Mutating a nanobody against lactose transporter subunit IIA

The target was subunit IIA of a bacterial lactose-specific phosphotransferase system (PTS).

Target sequence: MEKYEQIAFQIISNVGMAKSTFMEAISKSKEGNYTDADNLLKEGNQYLIDGHKVHKDLIQEEAKGESIPMNLLLVHAEDQLMSSEIIKEMAKELIYIHKHYKNN

Starting nanobody: QVQLQESGGGLVQPGGSLRLSCAASGLTFIINRMSWYRQAPGKERELVATTRSSSDFTQYADSVKGRFTISRDNAKNTVSLQMNSLKPEDTAVYYCNLKVAVGFGAVDYWGQGTQVTVSS

This is the structural model for those sequences.
């Protein structure tokens, strides 16, 4: 119980930083700072990788036959991982748009 | 209540070294970013170095690459900046920053700053 709460918090916390960092990247591209925007995309992606790494540990436990409790905190952590992947892709597109039109 | 305390600033000759330290209190187990910024008189505050609690991925401003090293102790929520080969251009007030996500944005916490002066 306490173990799975810590795992869920780790996922949610990493995902939160990923989302915030992707939004920061978009903001930098609005300012025309495309170098900072690209660096922030890389940083945000690292938070997302870290969140997926924690999630992978749960998958490995289930593959060993462990019964993983289903609770709202874990379900929330799972949906936050997916939403952050979508935000990453949207941030890439928005940065491309700002970069393309600002350079003209 | 998050508080940041910087230390380690001072006066040093060109080519010298200083080590800055920043201790964060009131925040544990939350993924965060800790950074060093600096502000010279009449200039905007600029990012110097960044590190994160969840990985060893670090970033540096071009002007300090190879001379400055950021390091972090997550157990103590302490970040350090080792500054070598100091130049007069490094003279500034150095600020510790802690950033934590809130929703789609973030909250920034700042220290009061520590003066670094590089002069003959």
């Amino acid at each position: 119980m306490e173990k799975y709460e810590q795992i869920a918090f780790q996922i949610i916390s990493n995902v939160g930083m990923a989302k915030s960092t992707f939004m920061e990247a978009i903001s930098k591209s609005k300012e025309g700072n495309y170098t900072d925007a690209d660096n922030l995309l890389k940083e945000g992606n690292q938070y997302l990788i870290d969140g997926h790494k924690v999630h992978k540990d749960l998958i490995q436990e289930e593959a060993k036959g462990e019964s993983i409790p289903m609770n709202l905190l874990l379900v929330h952590a799972e949906d936050q991982l997916m939403s952050s992947e979508i935000i990453k892709e949207m941030a890439k597109e928005l940065i491309y748009i700002h970069k393309h039109y600002k350079n003209n | 209540q998050v508080q940041l305390q910087e230390s380690g600033g001072g006066l040093v000759q060109p080519g010298g070294s200083l080590r800055l330290s920043c201790a964060a209190s009131g925040l544990t187990f939350i993924i965060n970013r800790m950074s060093w910024y600096r502000q010279a008189p009449g200039k905007e505050r600029e990012l110097v170095a960044t590190t994160r609690s969840s990985s060893d991925f670090t970033q540096y401003a071009d002007s300090v690459k190879g001379r400055f090293t950021i390091s972090r102790d997550n157990a103590k929520n302490t970040v350090s900046l080792q500054m070598n080969s100091l130049k007069p251009e490094d003279t500034a007030v150095y600020y510790c920053n802690l950033k934590v996500a809130v929703g789609f944005g973030a909250v920034d916490y700042w220290g009061q700053g520590t003066q670094v002066t590089v002069s003959s």

The site lay on two helical stretches of the target, Gln10 to Glu24 and Asn39 to Asp50, where Met17 and Tyr47 sat among polar and acidic side chains. Residues were numbered sequentially along each chain, not by an antibody scheme, and all mutations were in the binder. Every structure and binding outcome here was a prediction from a modeled interface, not a measurement.

1. The Ile31Asn/Ala101Leu variant was predicted to be a far worse binder than the starting design. Ile31 in CDR1 had rested against target Ser13, Asn14, Met17 and Tyr47, and Ala101 in CDR3 against target Gly16 and Met17. The variant could not be placed reliably. Lost nonpolar contact, crowding by leucine, or both may have been responsible. The start remained the working design.

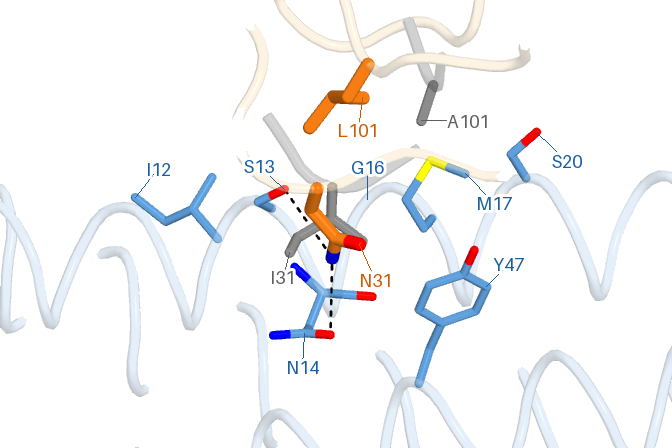
Ile31Asn/Ala101Leu near target Ser13, Asn14, Gly16, Met17 and Tyr47, with old side chains gray, new ones orange and target residues blue. Here and below, any dashes link polar atoms that lie close in one sampled model; the description keeps to bonds found in a majority of the models.

2. Asn32Ile/Lys99Asn was predicted to be highly detrimental to binding relative to the working design. Asn32 in CDR1 had only grazed target Met17 and Tyr47, and Lys99 in CDR3 target Met17 and Glu24. No dependable pose emerged. Such light contacts explained little, although removing a positive charge near a glutamate may have contributed.

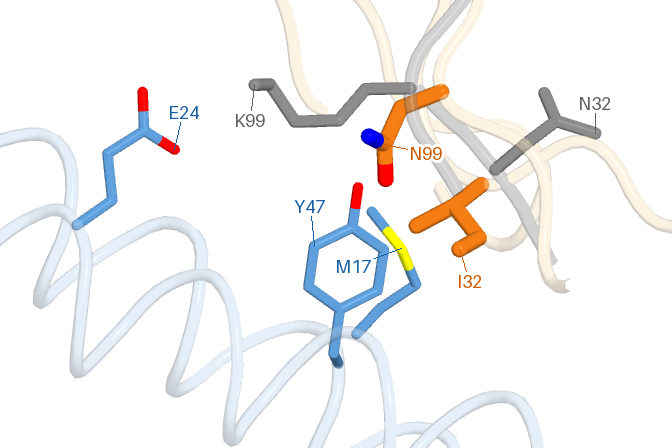
Asn32Ile/Lys99Asn, overlaid on the earlier pose, with target Met17, Glu24 and Tyr47.

3. Gly105Ala was expected to render the binder less potent than the working design. The backbone of this CDR3 glycine had hydrogen-bonded to target Ser20, and the variant's placement was uncertain. An added methyl group may have crowded the contact or disfavored a backbone shape that glycine adopts easily.

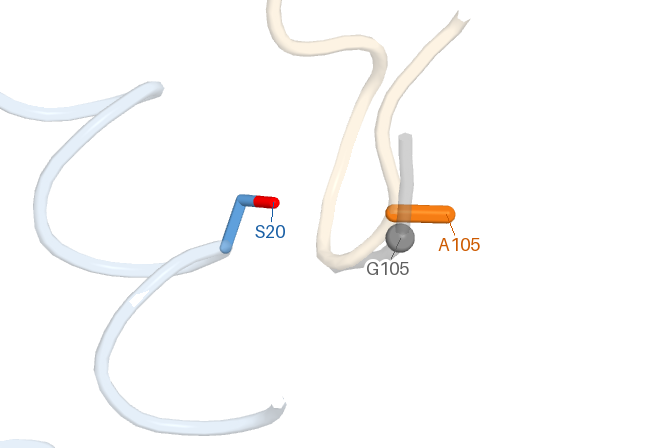
Gly105Ala beside target Ser20.

4. Grafting Arg33Tyr/Phe57Ser onto the working design greatly loosened its predicted grip. Arg33 in CDR1 had formed salt bridges with target Glu24 and Glu43 and a hydrogen bond to target Thr21. Phe57 in CDR2 had covered target Lys42, Glu43 and Gln46. The variant found no convincing pose, plausibly because it gave up a complementary charge and a broad packing surface together.

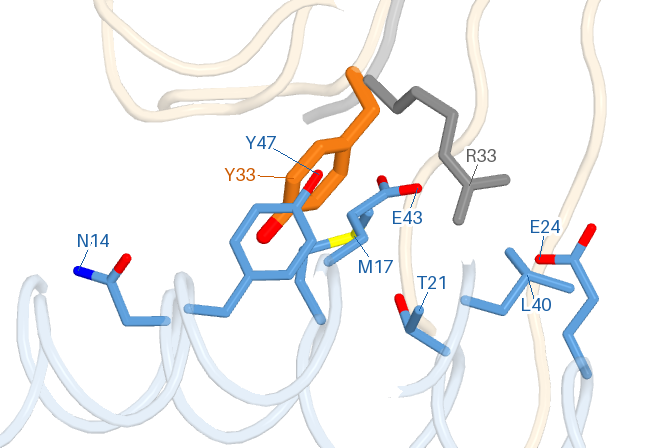
Arg33Tyr, overlaid on the earlier pose, with target Thr21, Glu24 and Glu43.

5. The computed binding outcome for Asp108Tyr, compared with the working design, was a gain. Asp108 in CDR3 had made no lasting contact, whereas tyrosine brushed target Glu24. Binder Lys99 gained packing against target Met17 and a hydrogen bond to target Ser20, although binder Ile31 lost its backbone bond to target Ser13. Removing a negative charge near an acidic surface may have helped. This variant became the working design.

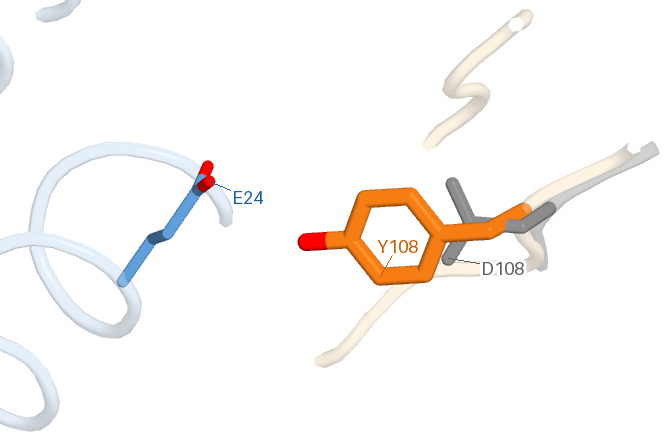
Asp108Tyr beside target Glu24.

6. The Phe104Ala/Tyr108Asn variant was modeled as a much worse binder than the working design. Phe104 in CDR3 had lain against target Lys19, Met23 and Ile87, while binder Tyr108 just reached target Glu24. Losing aromatic surface was a plausible cause, but the pose was unreliable and neither mutation was tested alone.

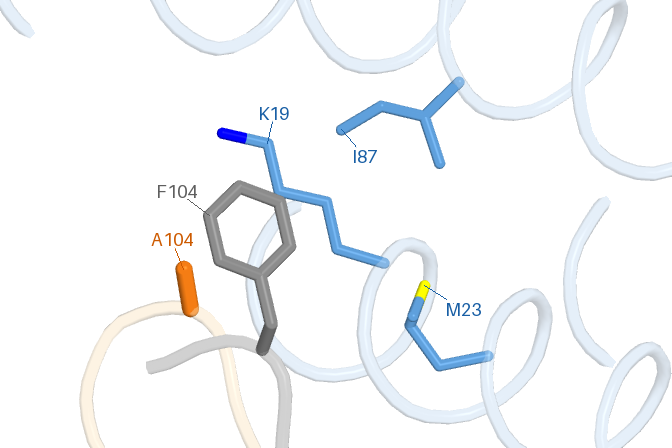
Phe104Ala, overlaid on the earlier pose, with target Lys19, Met23 and Ile87.

7. Lys99Glu/Gly105Phe was predicted to be severely detrimental to binding relative to the working design. Lys99 had packed against target Met17 and Ser20, hydrogen-bonded to target Ser20 and Thr21, and paired with target Glu24. No clear pose remained. Glutamate probably repelled that acidic partner, and phenylalanine may have disrupted the glycine's backbone bond to target Ser20.

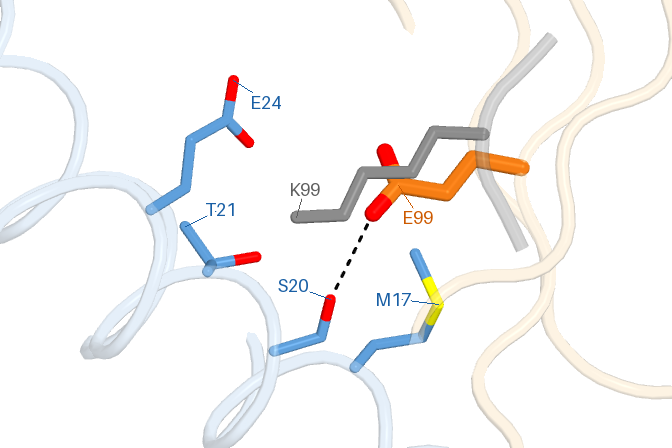
Lys99Glu with target Met17, Ser20, Thr21 and Glu24.

8. Arg33Gly was expected to render the binder far less potent than the working design. It removed the side chain that bridged target Glu24 and Glu43, and the binder no longer settled in a trustworthy position. This single mutation showed that Arg33 mattered, probably through its charge and reach, though glycine may also have loosened the loop.

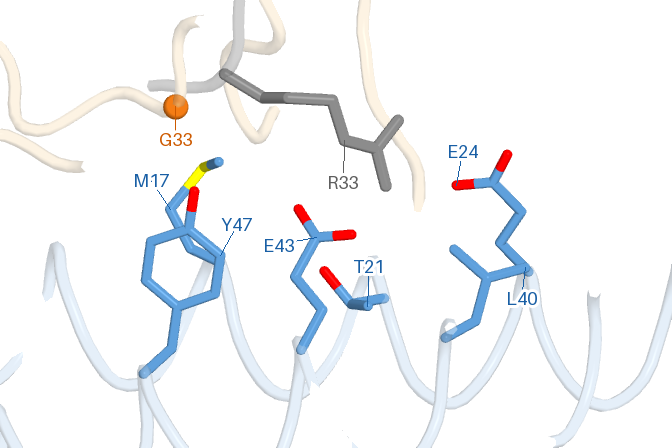
Arg33Gly with target Met17, Glu24, Glu43 and Tyr47.

9. Grafting Phe57Tyr/Ala101Val onto the working design improved its predicted grip. Tyr57 lay against target Lys42, Glu43 and Gln46 and added a hydrogen bond to the backbone of target Asn39. Val101 kept alanine's contacts with target Gly16 and Met17, perhaps filling the space better. Binder Tyr108 also gained a hydrogen bond to target Glu24. Neither mutation could be credited alone, and both were carried forward.

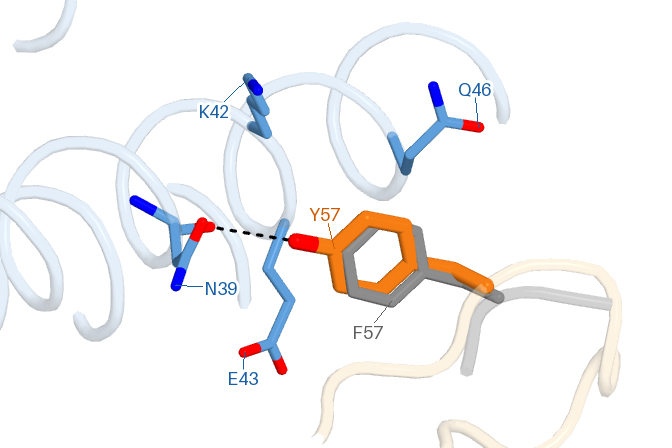
Phe57Tyr with target Asn39, Lys42, Glu43 and Gln46.

10. The computed binding outcome for Arg33Gln/Arg52Gly, against the working design, was a large loss. In a shifted pose, Gln33 hydrogen-bonded to target Glu43 and Tyr47 but could not form salt bridges. Arg52 in CDR2 had engaged target Gln46, Tyr47 and Asp50, whereas glycine only skimmed that tyrosine. The new hydrogen bonds apparently did not make up for the lost charge and packing.

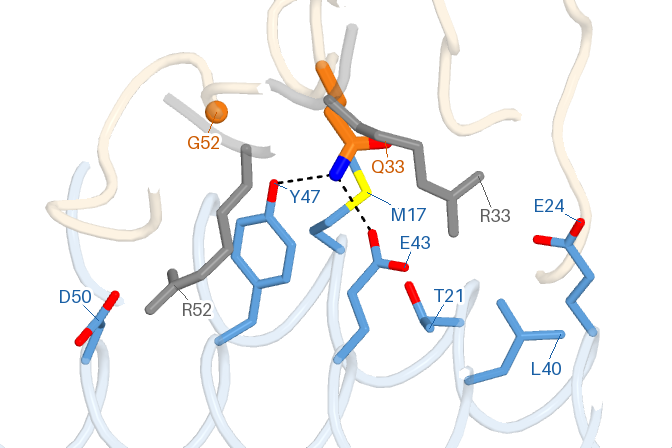
Arg33Gln/Arg52Gly with target Glu24, Glu43, Tyr47 and Asp50.

11. The Ser54Tyr/Tyr57Asn variant was predicted to bind far worse than the working design. Ser54 in CDR2 had lightly touched target Asp50. The binder moved, bringing Tyr54 against target Phe9, and Asn57 traded the ring's contacts for a hydrogen bond to target Asp50. Binder Arg33 lost its bridge to target Glu24. The new contacts seemed a poor exchange for the original arrangement.

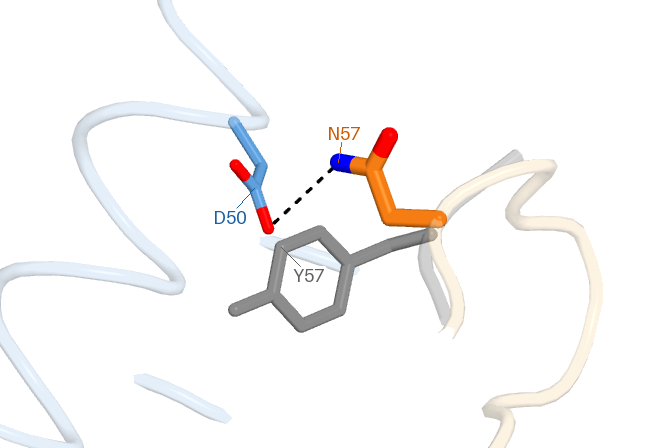
Tyr57Asn beside target Asp50, with the earlier binder overlaid on the variant's pose.

12. Asn32Thr/Ala106Leu was computed to be strongly detrimental to binding relative to the working design. Asn32 had made only glancing contact with target Met17 and Tyr47, as had Ala106 in CDR3 with target Ser20. The variant had no reliable placement. The contacts did not explain this; altered loop shape was one possibility.

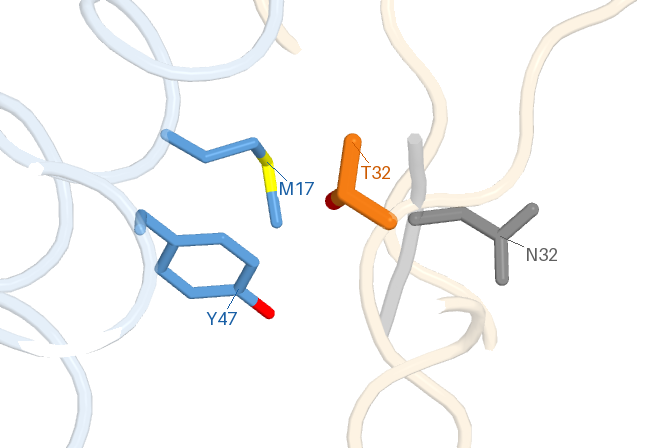
Asn32Thr, overlaid on the earlier pose, with target Met17 and Tyr47.

13. Ser54Tyr/Tyr57Ala was expected to leave the binder much less potent than the working design. The pose shifted much as in step 11, with Tyr54 meeting target Phe9 and Gln10 and Ala57 scarcely reaching target Asp50. Both steps added bulk at binder position 54 and removed the ring at 57, so either change could have driven the shift.

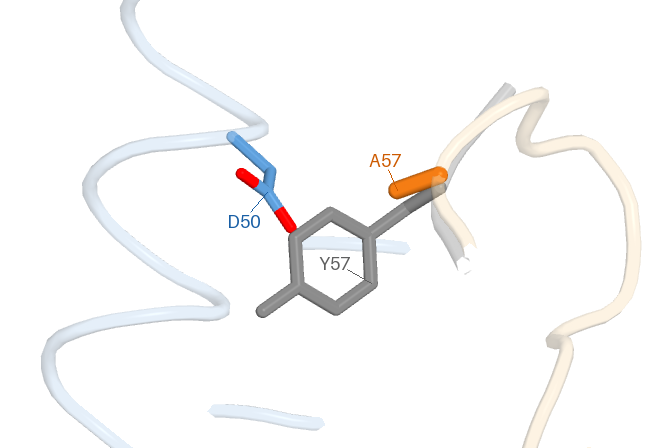
Tyr57Ala beside target Asp50, with the earlier binder overlaid on the variant's pose.

14. Grafting Arg33Ile/Ser54Gly onto the working design sharply loosened its modeled grip. Isoleucine could not replace the salt bridges to target Glu24 and Glu43, and glycine removed a hydroxyl near target Asp50. The pose was unresolved. Given step 8, losing the arginine may have been enough.

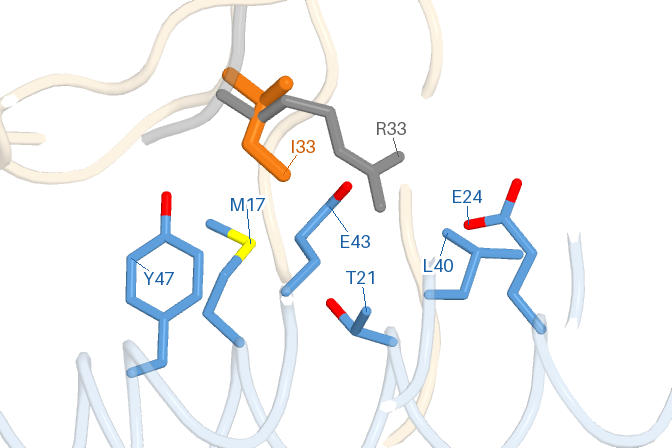
Arg33Ile with target Met17, Glu24, Glu43 and Tyr47.

15. The predicted binding outcome for Asn32Thr/Tyr108Phe, compared with the working design, was a heavy loss. Thr32 grazed target Met17 and Tyr47 as asparagine had. Phe108 touched target Glu24 without tyrosine's hydrogen bond, and binder Tyr57 and Gln59 lost their bonds to target Asn39. The missing hydroxyl may have mattered, but Asn32Thr, shared with step 12, was also a suspect.

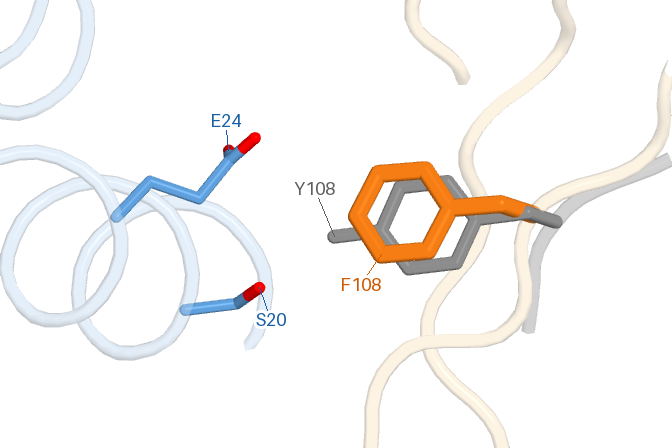
Tyr108Phe with target Ser20 and Glu24.

16. The Ile31Leu/Arg52Gln variant was predicted to be a worse binder than the working design. Leu31 kept isoleucine's contacts and added target Met17. Gln52 still touched target Tyr47 but lost arginine's contacts with target Gln46 and its salt bridge to target Asp50. Binder framework Glu44 also came near target Glu31. Reduced contact at position 52 or this repulsion may have contributed.

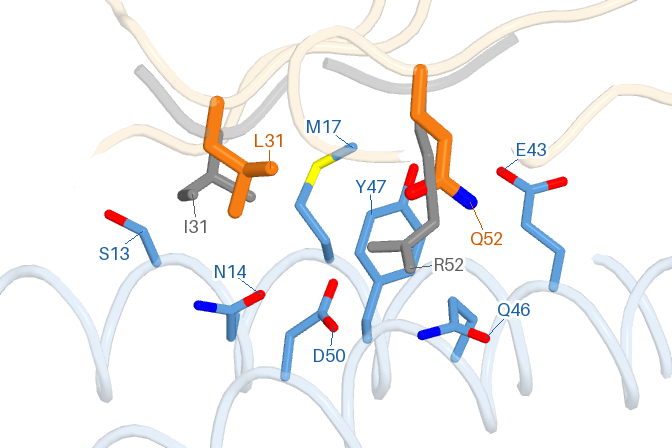
Ile31Leu/Arg52Gln with target Ser13, Asn14, Met17, Gln46, Tyr47 and Asp50.

17. Arg52Leu/Phe104Asp was predicted to be beneficial for binding relative to the working design. Leu52 gave up the salt bridge to target Asp50 but packed against target Glu43, Gln46 and Tyr47, suggesting that nonpolar coverage could replace charge here. Phe104 by then had no persistent contact, nor did Asp104. The gain came even though binder Arg33 lost its bridge to target Glu24 and binder Tyr57 its bond to target Asn39. Both mutations were kept, their separate effects unknown.

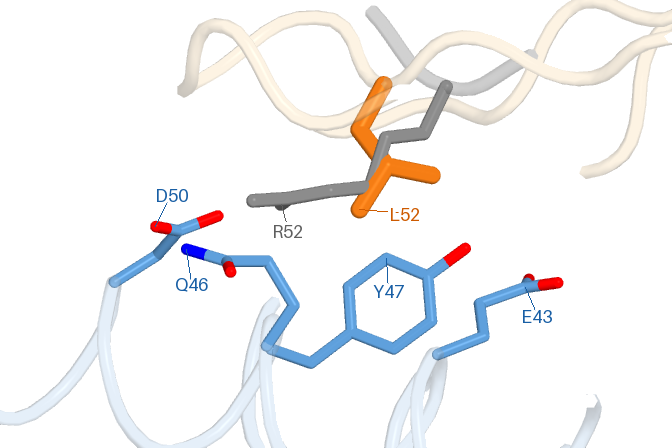
Arg52Leu with target Glu43, Gln46, Tyr47 and Asp50.

The best design carried Arg52Leu/Phe57Tyr/Ala101Val/Phe104Asp/Asp108Tyr and was predicted to bind far better than the start, with a confidently modeled interface.

Final sequence: QVQLQESGGGLVQPGGSLRLSCAASGLTFIINRMSWYRQAPGKERELVATTLSSSDYTQYADSVKGRFTISRDNAKNTVSLQMNSLKPEDTAVYYCNLKVVVGDGAVYYWGQGTQVTVSS

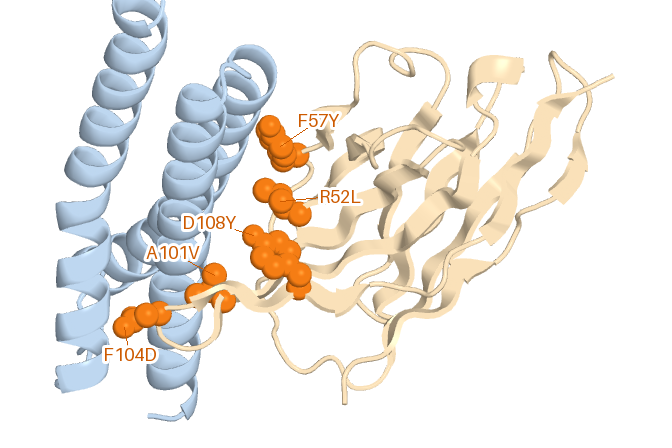
The final complex, with the target pale blue, the binder pale orange and side chains that differ from the start as orange spheres.

The predictions favored positive charge opposite the target's central glutamates: binder Arg33 ended paired with target Glu43, and binder Lys99 with target Glu24, which also accepted a hydrogen bond from binder Tyr108. They favored packing around this polar center, with binder Leu52 and an aromatic ring at 57 along the target helix from Lys42 to Tyr47. Compact nonpolar side chains suited the other helix, binder Ile31 against target Ser13 and Asn14, and binder Val101 against target Gly16 and Met17. At the edges, binder Ser54 and Ser55 hydrogen-bonded to target Asp50, and binder Gln59 to the backbone of target Asn39.

The clearest changes to avoid in the binder were removing Arg33 and enlarging Gly105. On the weaker evidence of paired mutations, the predictions also disfavored replacing Asn32 or Lys99, shrinking Tyr57, and placing tyrosine at 54, glycine or glutamine at 52, or asparagine or phenylalanine at 108.